Q: The target is a STAS domain-containing protein from Nocardia: MTDFRSTSRVSATGATPTCVIAGEIDIRTVEGFRSTLLGALRSGEPAIVDLTRVTFFGVAGLRALVEARDYAAAQQISMWIIGSHCVERLLVVAGLGDDFGIRR

The starting nanobody, numbered sequentially, is: QVQLQESGGGLVAAGGSLRLSCAASGNISGIIITGWYRQAPGKERELVASIYRAGVTNYADSVKGRFTISRDNAKNTVYLAMASLKPEDTAVYYCAAVSLSGRGDSPFGSGFVDYWGQGTQVTVSS

In silico complex, binder last:
């Protein structure tokens, strides 16, 4: 039995690469989330990850976000996030509140 | 690789107190949550208390007001202070940790726990 149920929608929009992600990010949806994040970074251009429409964000999502951050740092790609309340809260309680260049 | 070692369990009369300790060793820098689960005979393992890296704590309703989780970062040790113990608190208590680098595959239904201790028995006599 899993602790999560979710559906995830992801998309990229805007002139500056903005990856818009919506829905619930948990163990069932995290592989799609991870692939979308890494895909947004594949061009090598700076990326904005818009998580404002994410309504649930669990530890699985946090791990994927950290993986994307580490990938971006290794490739010298700038990455910023725009968080929803649930995303920002998890980052803060995990001690990562300052780690992602959060924008508003 | 993280090792968790519990201590402090034992037999105690109802109304009494115990303090459990969980010492963490190994590559602990990625740990973001440490906590305590318990498993009573014939029951599933359940979360008792947890503490996040930033210090936020959570408790099961059945233990609120009686149990306190705390952390000593210098010793890499998490404590569970248990007061006003009841026979219903009798269980094996397990230390648990969640890591940023882990996948959270636990066969006991907790989903996100990457490391378990071996467990310590707490028995509360009436």
């Amino acid at each position: 039995m899993t602790d999560f149920r979710s559906t995830s929608r992801v998309s990229a929009t805007g002139a500056t690469p903005t990856c818009v992600i919506a829905g619930e990010i948990d163990i069932r949806t995290v592989e799609g989330f991870r692939s979308t994040l890494l895909g947004a970074l594949r061009s090598g251009e700076p990326a904005i990850v818009d998580l404002t429409r994410v309504t649930f964000f669990g530890v699985a999502g946090l791990r994927a976000l950290v993986e994307a951050r580490d990938y971006a740092a290794a490739q010298q790609i700038s990455m910023w996030i725009i968080g929803s309340h649930c995303v920002e809260r998890l980052l803060v309680v995990a001690g990562l509140g300052d780690d992602f260049g959060i924008r508003r | 690789q993280v090792q968790l070692q519990e201590s402090g369990g034992g037999l105690v009369a109802a109304g009494g107190s115990l303090r459990l300790s969980c010492a963490a060793s190994g590559n602990i820098s990625g740990i973001i949550i440490t906590g305590w689960y318990r498993q009573a005979p014939g029951k599933e393992r359940e979360l008792v208390a947890s503490i996040y890296r930033a210090g936020v704590t959570n408790y099961a309703d059945s233990v609120k007001g009686r149990f306190t989780i705390s952390r000593d970062n210098a010793k890499n040790t998490v404590y569970l202070a248990m007061a006003s113990l009841k026979p219903e608190d009798t269980a094996v208590y397990y230390c648990a940790a969640v890591s940023l680098s882990g996948r959270g595959d636990s066969p006991f239904g907790s989903g996100f726990v990457d490391y378990w201790g071996q467990g310590t028995q707490v028995t509360v006599s009436s």

A: All structures and binding effects here are predictions, not measurements, and may be mistaken.

Q: What does S110Y/F112R in the binder's CDR3 do?

A: It is predicted to be harmless but no improvement, so the starting design remains the reference. Binder Phe112 rests against target Val59 and Ala60 and hydrogen-bonds through its backbone to target Arg63, which Arg112 only grazes. Position 110 makes no lasting contact either way. The binder shifts, and its Ile32 picks up target Val59, perhaps offsetting the losses.

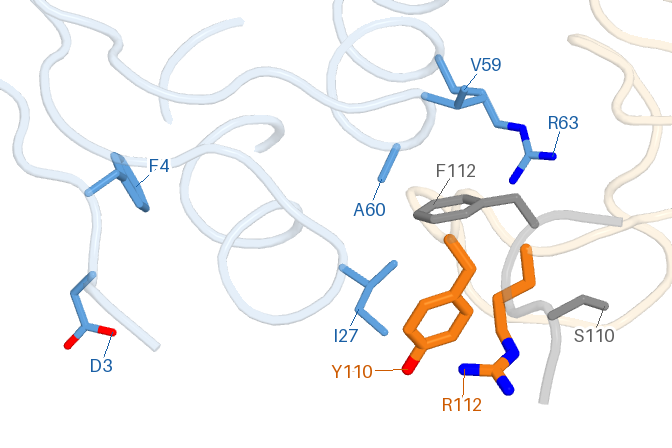
S110Y/F112R, with old side chains gray, new ones orange, and target residues including Val59, Ala60 and Arg63 blue. Only one of the repeated predictions is pictured each time, with dashes for its possible hydrogen bonds; only those that persist from model to model count as bonds in the text.

Q: And L100S/F112Y, in the same loop?

A: This pair is predicted to be helpful, and the candidate becomes the reference. Binder Leu100 packs against target Leu62 and Leu96, whereas the smaller serine only brushes them. Tyr112 keeps target Val59 and the backbone bond to Arg63. Elsewhere, binder Ile32 gains target Leu62, and binder Arg103 forms a salt bridge with target Glu67. Less bulk at 100 may let neighbors settle closer, though neither mutation is tested alone.

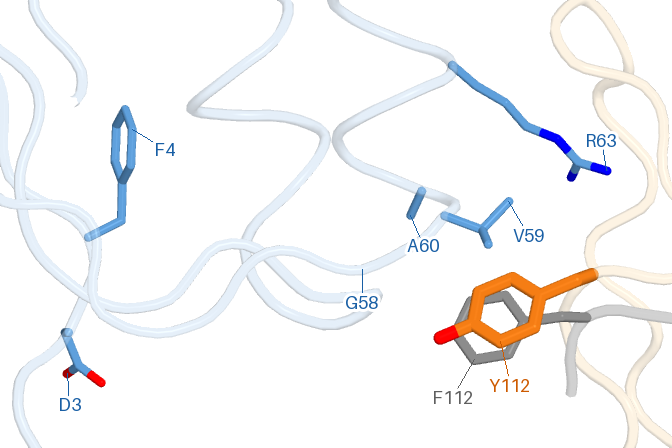
F112Y beside target Val59, Ala60 and Arg63.

Q: What about Y52W/F108E?

A: The prediction is helpful, and both mutations carry forward. In CDR2, Tyr52 lies against target Val93, while tryptophan spans Leu90, Val93 and Ala94. Its larger ring plausibly covers this hydrophobic helical patch better. Binder Arg53 also gains target Gly95. CDR3 position 108 has no stable contact before or after, but could contribute indirectly.

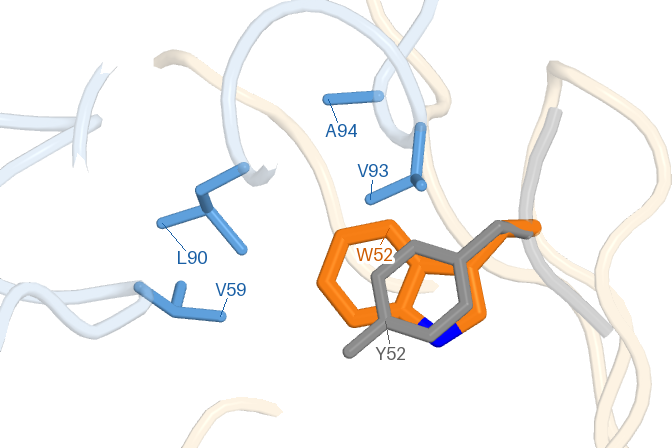
Y52W with target Leu90, Val93 and Ala94.

Q: How does I32Y/V98A/G102P fare?

A: It is predicted to be very harmful. In the reference, CDR1's Ile32 sits on target Leu62 and Ala94, binder Val98 skims target Val59 and Arg63, and binder Gly102 makes a backbone hydrogen bond to that arginine. The candidate cannot be placed reliably, so crowding by tyrosine or backbone strain from proline is only a guess.

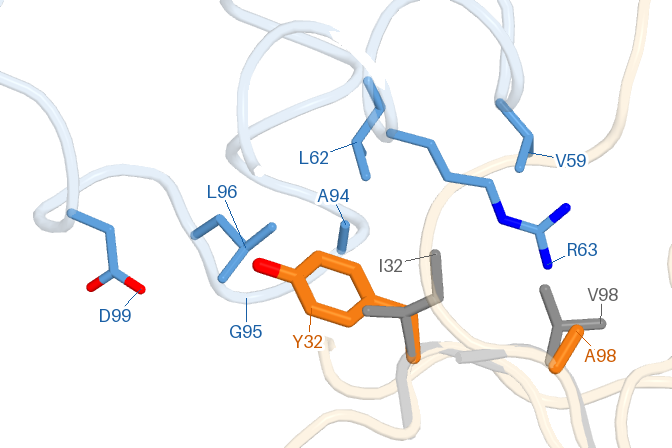
I32Y and V98A overlaid on the reference pose, near target Val59, Leu62 and Ala94.

Q: What happens with S100R/E108A?

A: A strongly harmful effect is predicted. Binder Arg100 replaces serine's light touch with packing on target Val66 and Leu96 and a salt bridge to target Asp99, while position 108 still has no steady partner. These seemingly attractive contacts do not explain the result.

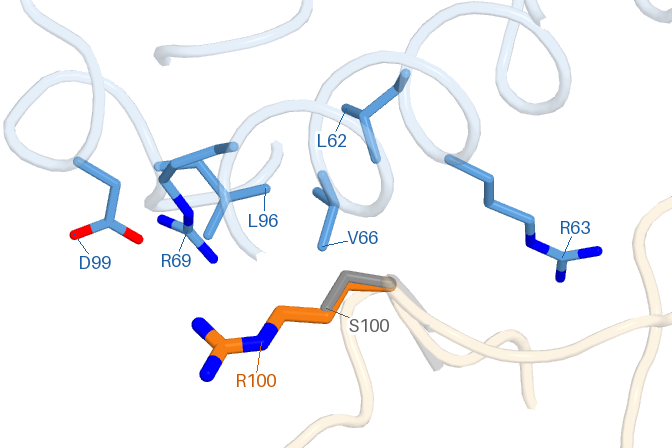
S100R among target Val66, Leu96 and Asp99.

Q: And G30R/R103S/D105L?

A: These are predicted to be helpful, giving a new reference. In CDR1, Gly30 has no stable contact, but arginine forms a salt bridge with target Asp70, despite nearby target Arg69. In CDR3, Ser103 gives up arginine's salt bridges to target Glu31 and Glu67 but escapes the like charge of target Arg34. Leu105, like the aspartate before it, just grazes target Ile27. The new bridge and reduced repulsion may together outweigh the losses.

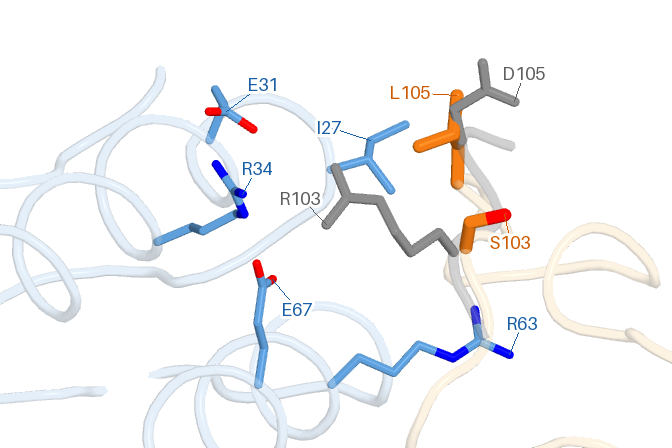
R103S and D105L with target Ile27, Glu31, Arg34 and Glu67.

Q: What does S103W/P107N do?

A: It is predicted to be harmful, so the reference stays. Binder Ser103 lightly touches target Arg63, and binder Pro107 leans on target Ile27. Neither replacement holds a contact. Losing proline's nonpolar ring may cost both packing and loop rigidity, with tryptophan supplying nothing in return.

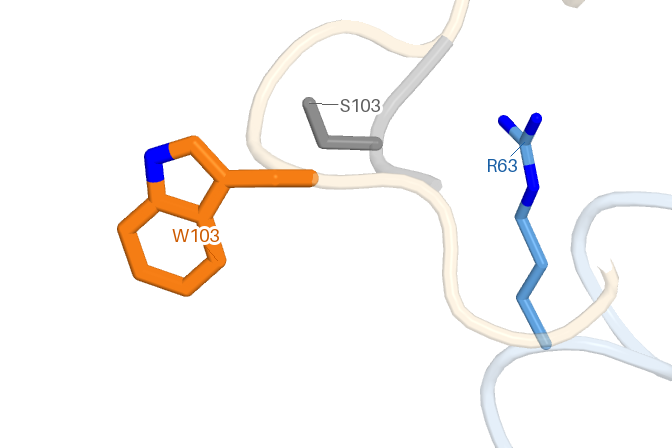
S103W shown with target Arg63.

Q: How about I33T/S99N?

A: That pair comes out as very harmful in the prediction. Binder Ile33, in CDR1, has no regular target partner, while CDR3's Ser99 hydrogen-bonds through its backbone to target Arg63. No trustworthy arrangement emerges for the candidate. Either mutation might disturb loop shape, but the new contacts are unknown.

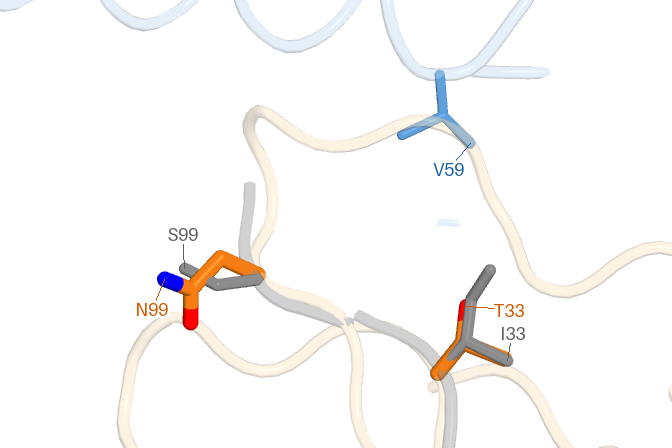
I33T/S99N superimposed on the reference pose, with target Val59.

Q: What comes of R53A/S100D?

A: It is predicted to be severely harmful. Binder Arg53 lies against target Ala94 and Gly95, and alanine loses both. The binder adopts a different pose, with its Asp100 against target Phe56, away from serine's place near target Leu62, Val66 and Leu96. A charge may be unwelcome in that largely nonpolar spot, though the lost CDR2 packing could matter as much.

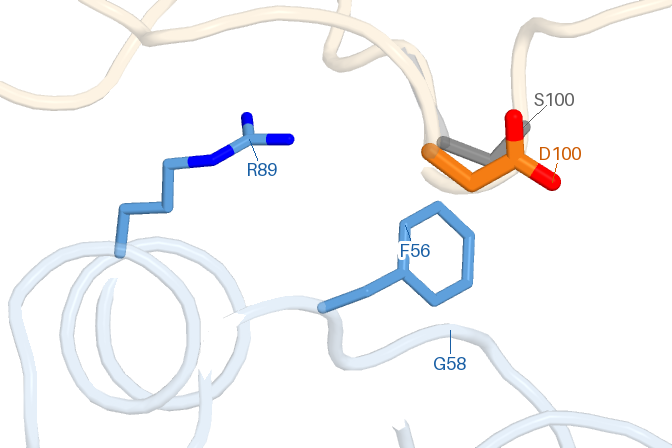
S100D with target Phe56, Gly58 and Arg89, the reference binder laid onto the new pose.

Q: And A54S/G102P?

A: The predicted effect is harmful. In CDR2, Ser54 keeps alanine's packing and backbone bond with target Val93 and adds a hydrogen bond to that residue's backbone. Pro102, however, trades glycine's backbone bond to target Arg63 for packing. Binder Gly104 also loses its bond to that arginine, and binder Arg53 leaves target Ala94 and Gly95. Rigid proline may keep CDR3 from curling around the arginine.

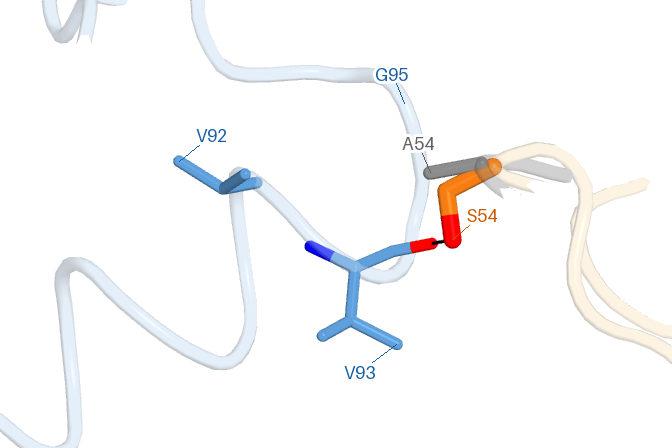
A54S next to target Val92, Val93 and Gly95.

Q: Where does R30N/V56Y land?

A: It is predicted to be harmful. Neutral, shorter Asn30 loses the salt bridge to target Asp70. In CDR2, Val56 fits against target Val93, which tyrosine hardly touches despite its size. Either loss could account for the decline.

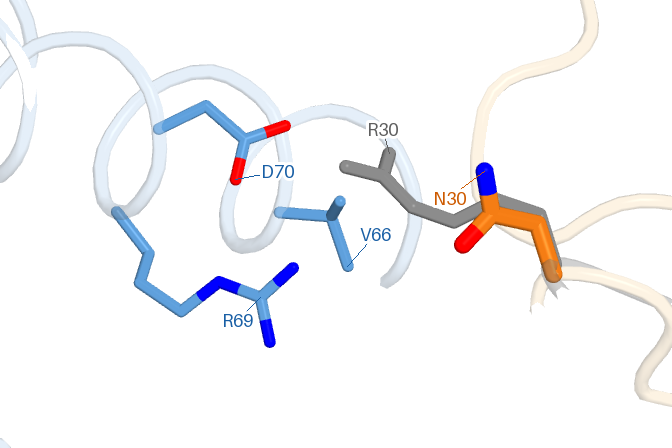
R30N with target Val66, Arg69 and Asp70.

Q: What about S99N/S103P/P107S?

A: The prediction marks it as very harmful. These CDR3 positions normally supply a backbone bond to target Arg63, a glancing contact with it, and packing on target Ile27, respectively. Removing one proline and adding another could reshape the loop, but the candidate's placement is too uncertain to tell.

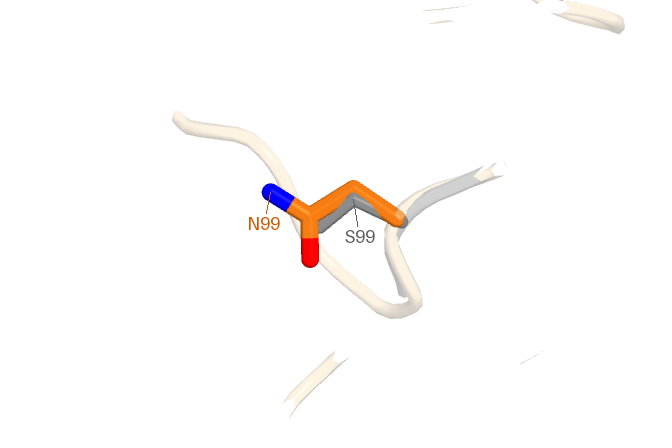
S99N overlaid on the reference pose.

Q: How does G102R/Y112S compare?

A: It is predicted to be highly harmful. Binder Arg102 gains a salt bridge to target Glu67 but sits near the positive charges of target Arg34 and Arg63, and the backbone bonds from binder positions 102 and 104 to Arg63 disappear. Ser112 keeps its backbone bond but loses tyrosine's packing on target Val59. The new bridge apparently cannot repay these costs.

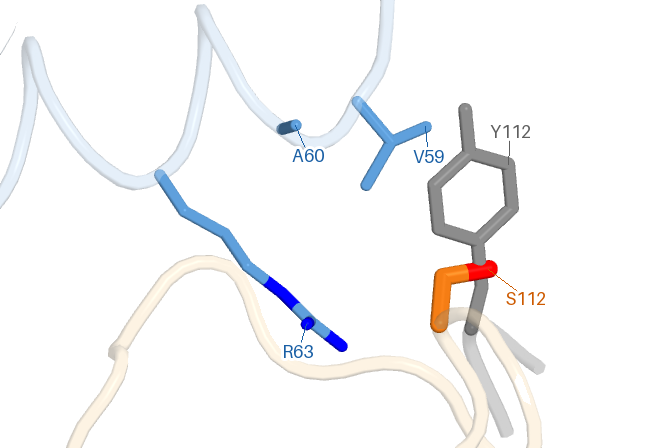
Y112S beside target Val59, Ala60 and Arg63.

Q: And W52I/S99Q?

A: A large harmful effect is predicted. The binder docks differently: its Ile52 meets target Leu62 instead of tryptophan's patch around Val93, and its Gln99 brushes target Arg89 and Leu90 without serine's backbone bond to Arg63. Both CDR2 and CDR3 lose footholds, so neither mutation can be singled out.

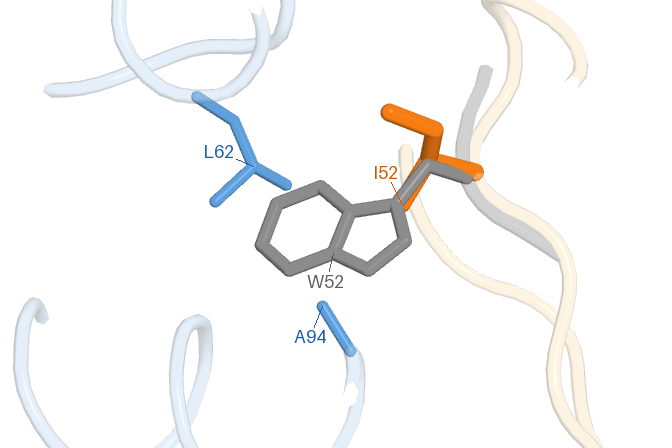
W52I with target Leu62 and Ala94, the reference binder laid onto the new pose.

Q: What does R53V/S99E do?

A: This candidate is predicted to be very harmful. It alters binder Arg53, which rests on target Ala94 and Gly95, and binder Ser99, whose backbone bonds to target Arg63. Glutamate might seem a natural partner for that arginine, but no dependable pose emerges, so there are no new contacts to explain the result.

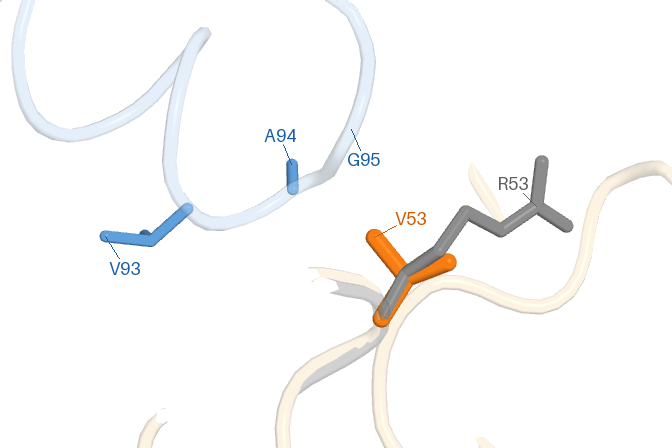
R53V superimposed on the reference pose, near target Val93, Ala94 and Gly95.

Q: What about A54R/Y112K?

A: It is predicted to be strongly harmful, leaving the reference unchanged. Binder Arg54 keeps the backbone bond to target Val93 and reaches Gly95, which binder Arg53 loses. It also approaches target Arg104, probably a repulsive encounter. Lys112 retains neither tyrosine's packing on target Val59 nor its backbone bond to Arg63.

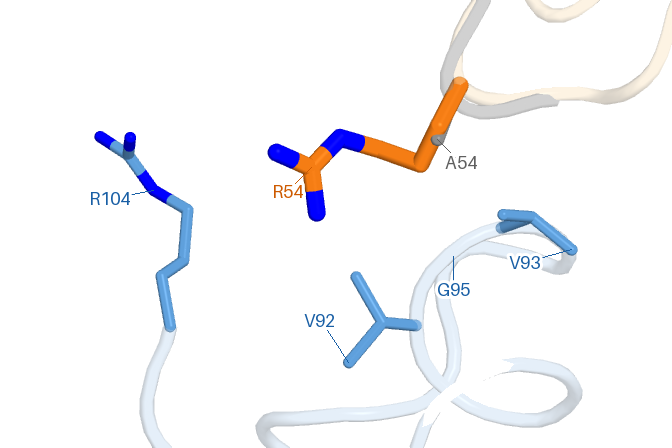
A54R with target Val93, Gly95 and Arg104.

Q: Which design is best overall?

A: The one carrying G30R/Y52W/L100S/R103S/D105L/F108E/F112Y. It is predicted to be far better than the start, with moderate confidence in its modelled interface.

Its sequence is: QVQLQESGGGLVAAGGSLRLSCAASGNISRIIITGWYRQAPGKERELVASIWRAGVTNYADSVKGRFTISRDNAKNTVYLAMASLKPEDTAVYYCAAVSSSGSGLSPEGSGYVDYWGQGTQVTVSS

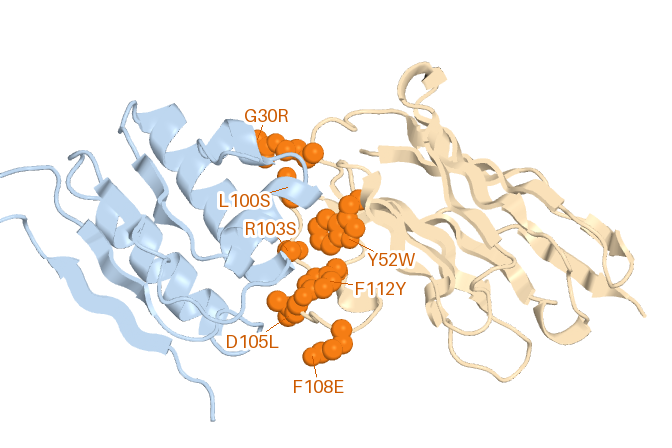
The whole final complex, with the target pale blue, the binder pale orange and side chains that differ from the start as orange spheres.

Q: What does this target want from a binder?

A: The predictions favor nonpolar cover for target Leu90, Val93 and Ala94, with a broad aromatic at binder position 52 supported by compact Ile32 and Val56. Binder Arg53 packs alongside, and small Ala54 pairs backbone to backbone with target Val93.

They also favor a CDR3 that holds target Arg63 through the backbones of binder Ser99, Gly102, Gly104 and Tyr112, plus a salt bridge from binder Asp114. Around this, the binder's Tyr112 ring covers target Val59, its Pro107 meets target Ile27, and its positive Arg30 pairs with target Asp70. Small, neutral serine appears to suit binder positions 100 and 103.

The predictions disfavor candidates that enlarge binder Ser99, put a charge at 100, replace Gly102 or shorten Arg53. Those with serine or lysine at 112 also fare poorly, although one with arginine there matches the start. Because mutations always come in groups, these preferences are inferences, but they caution against adding a salt bridge at the expense of existing packing and backbone hydrogen bonds.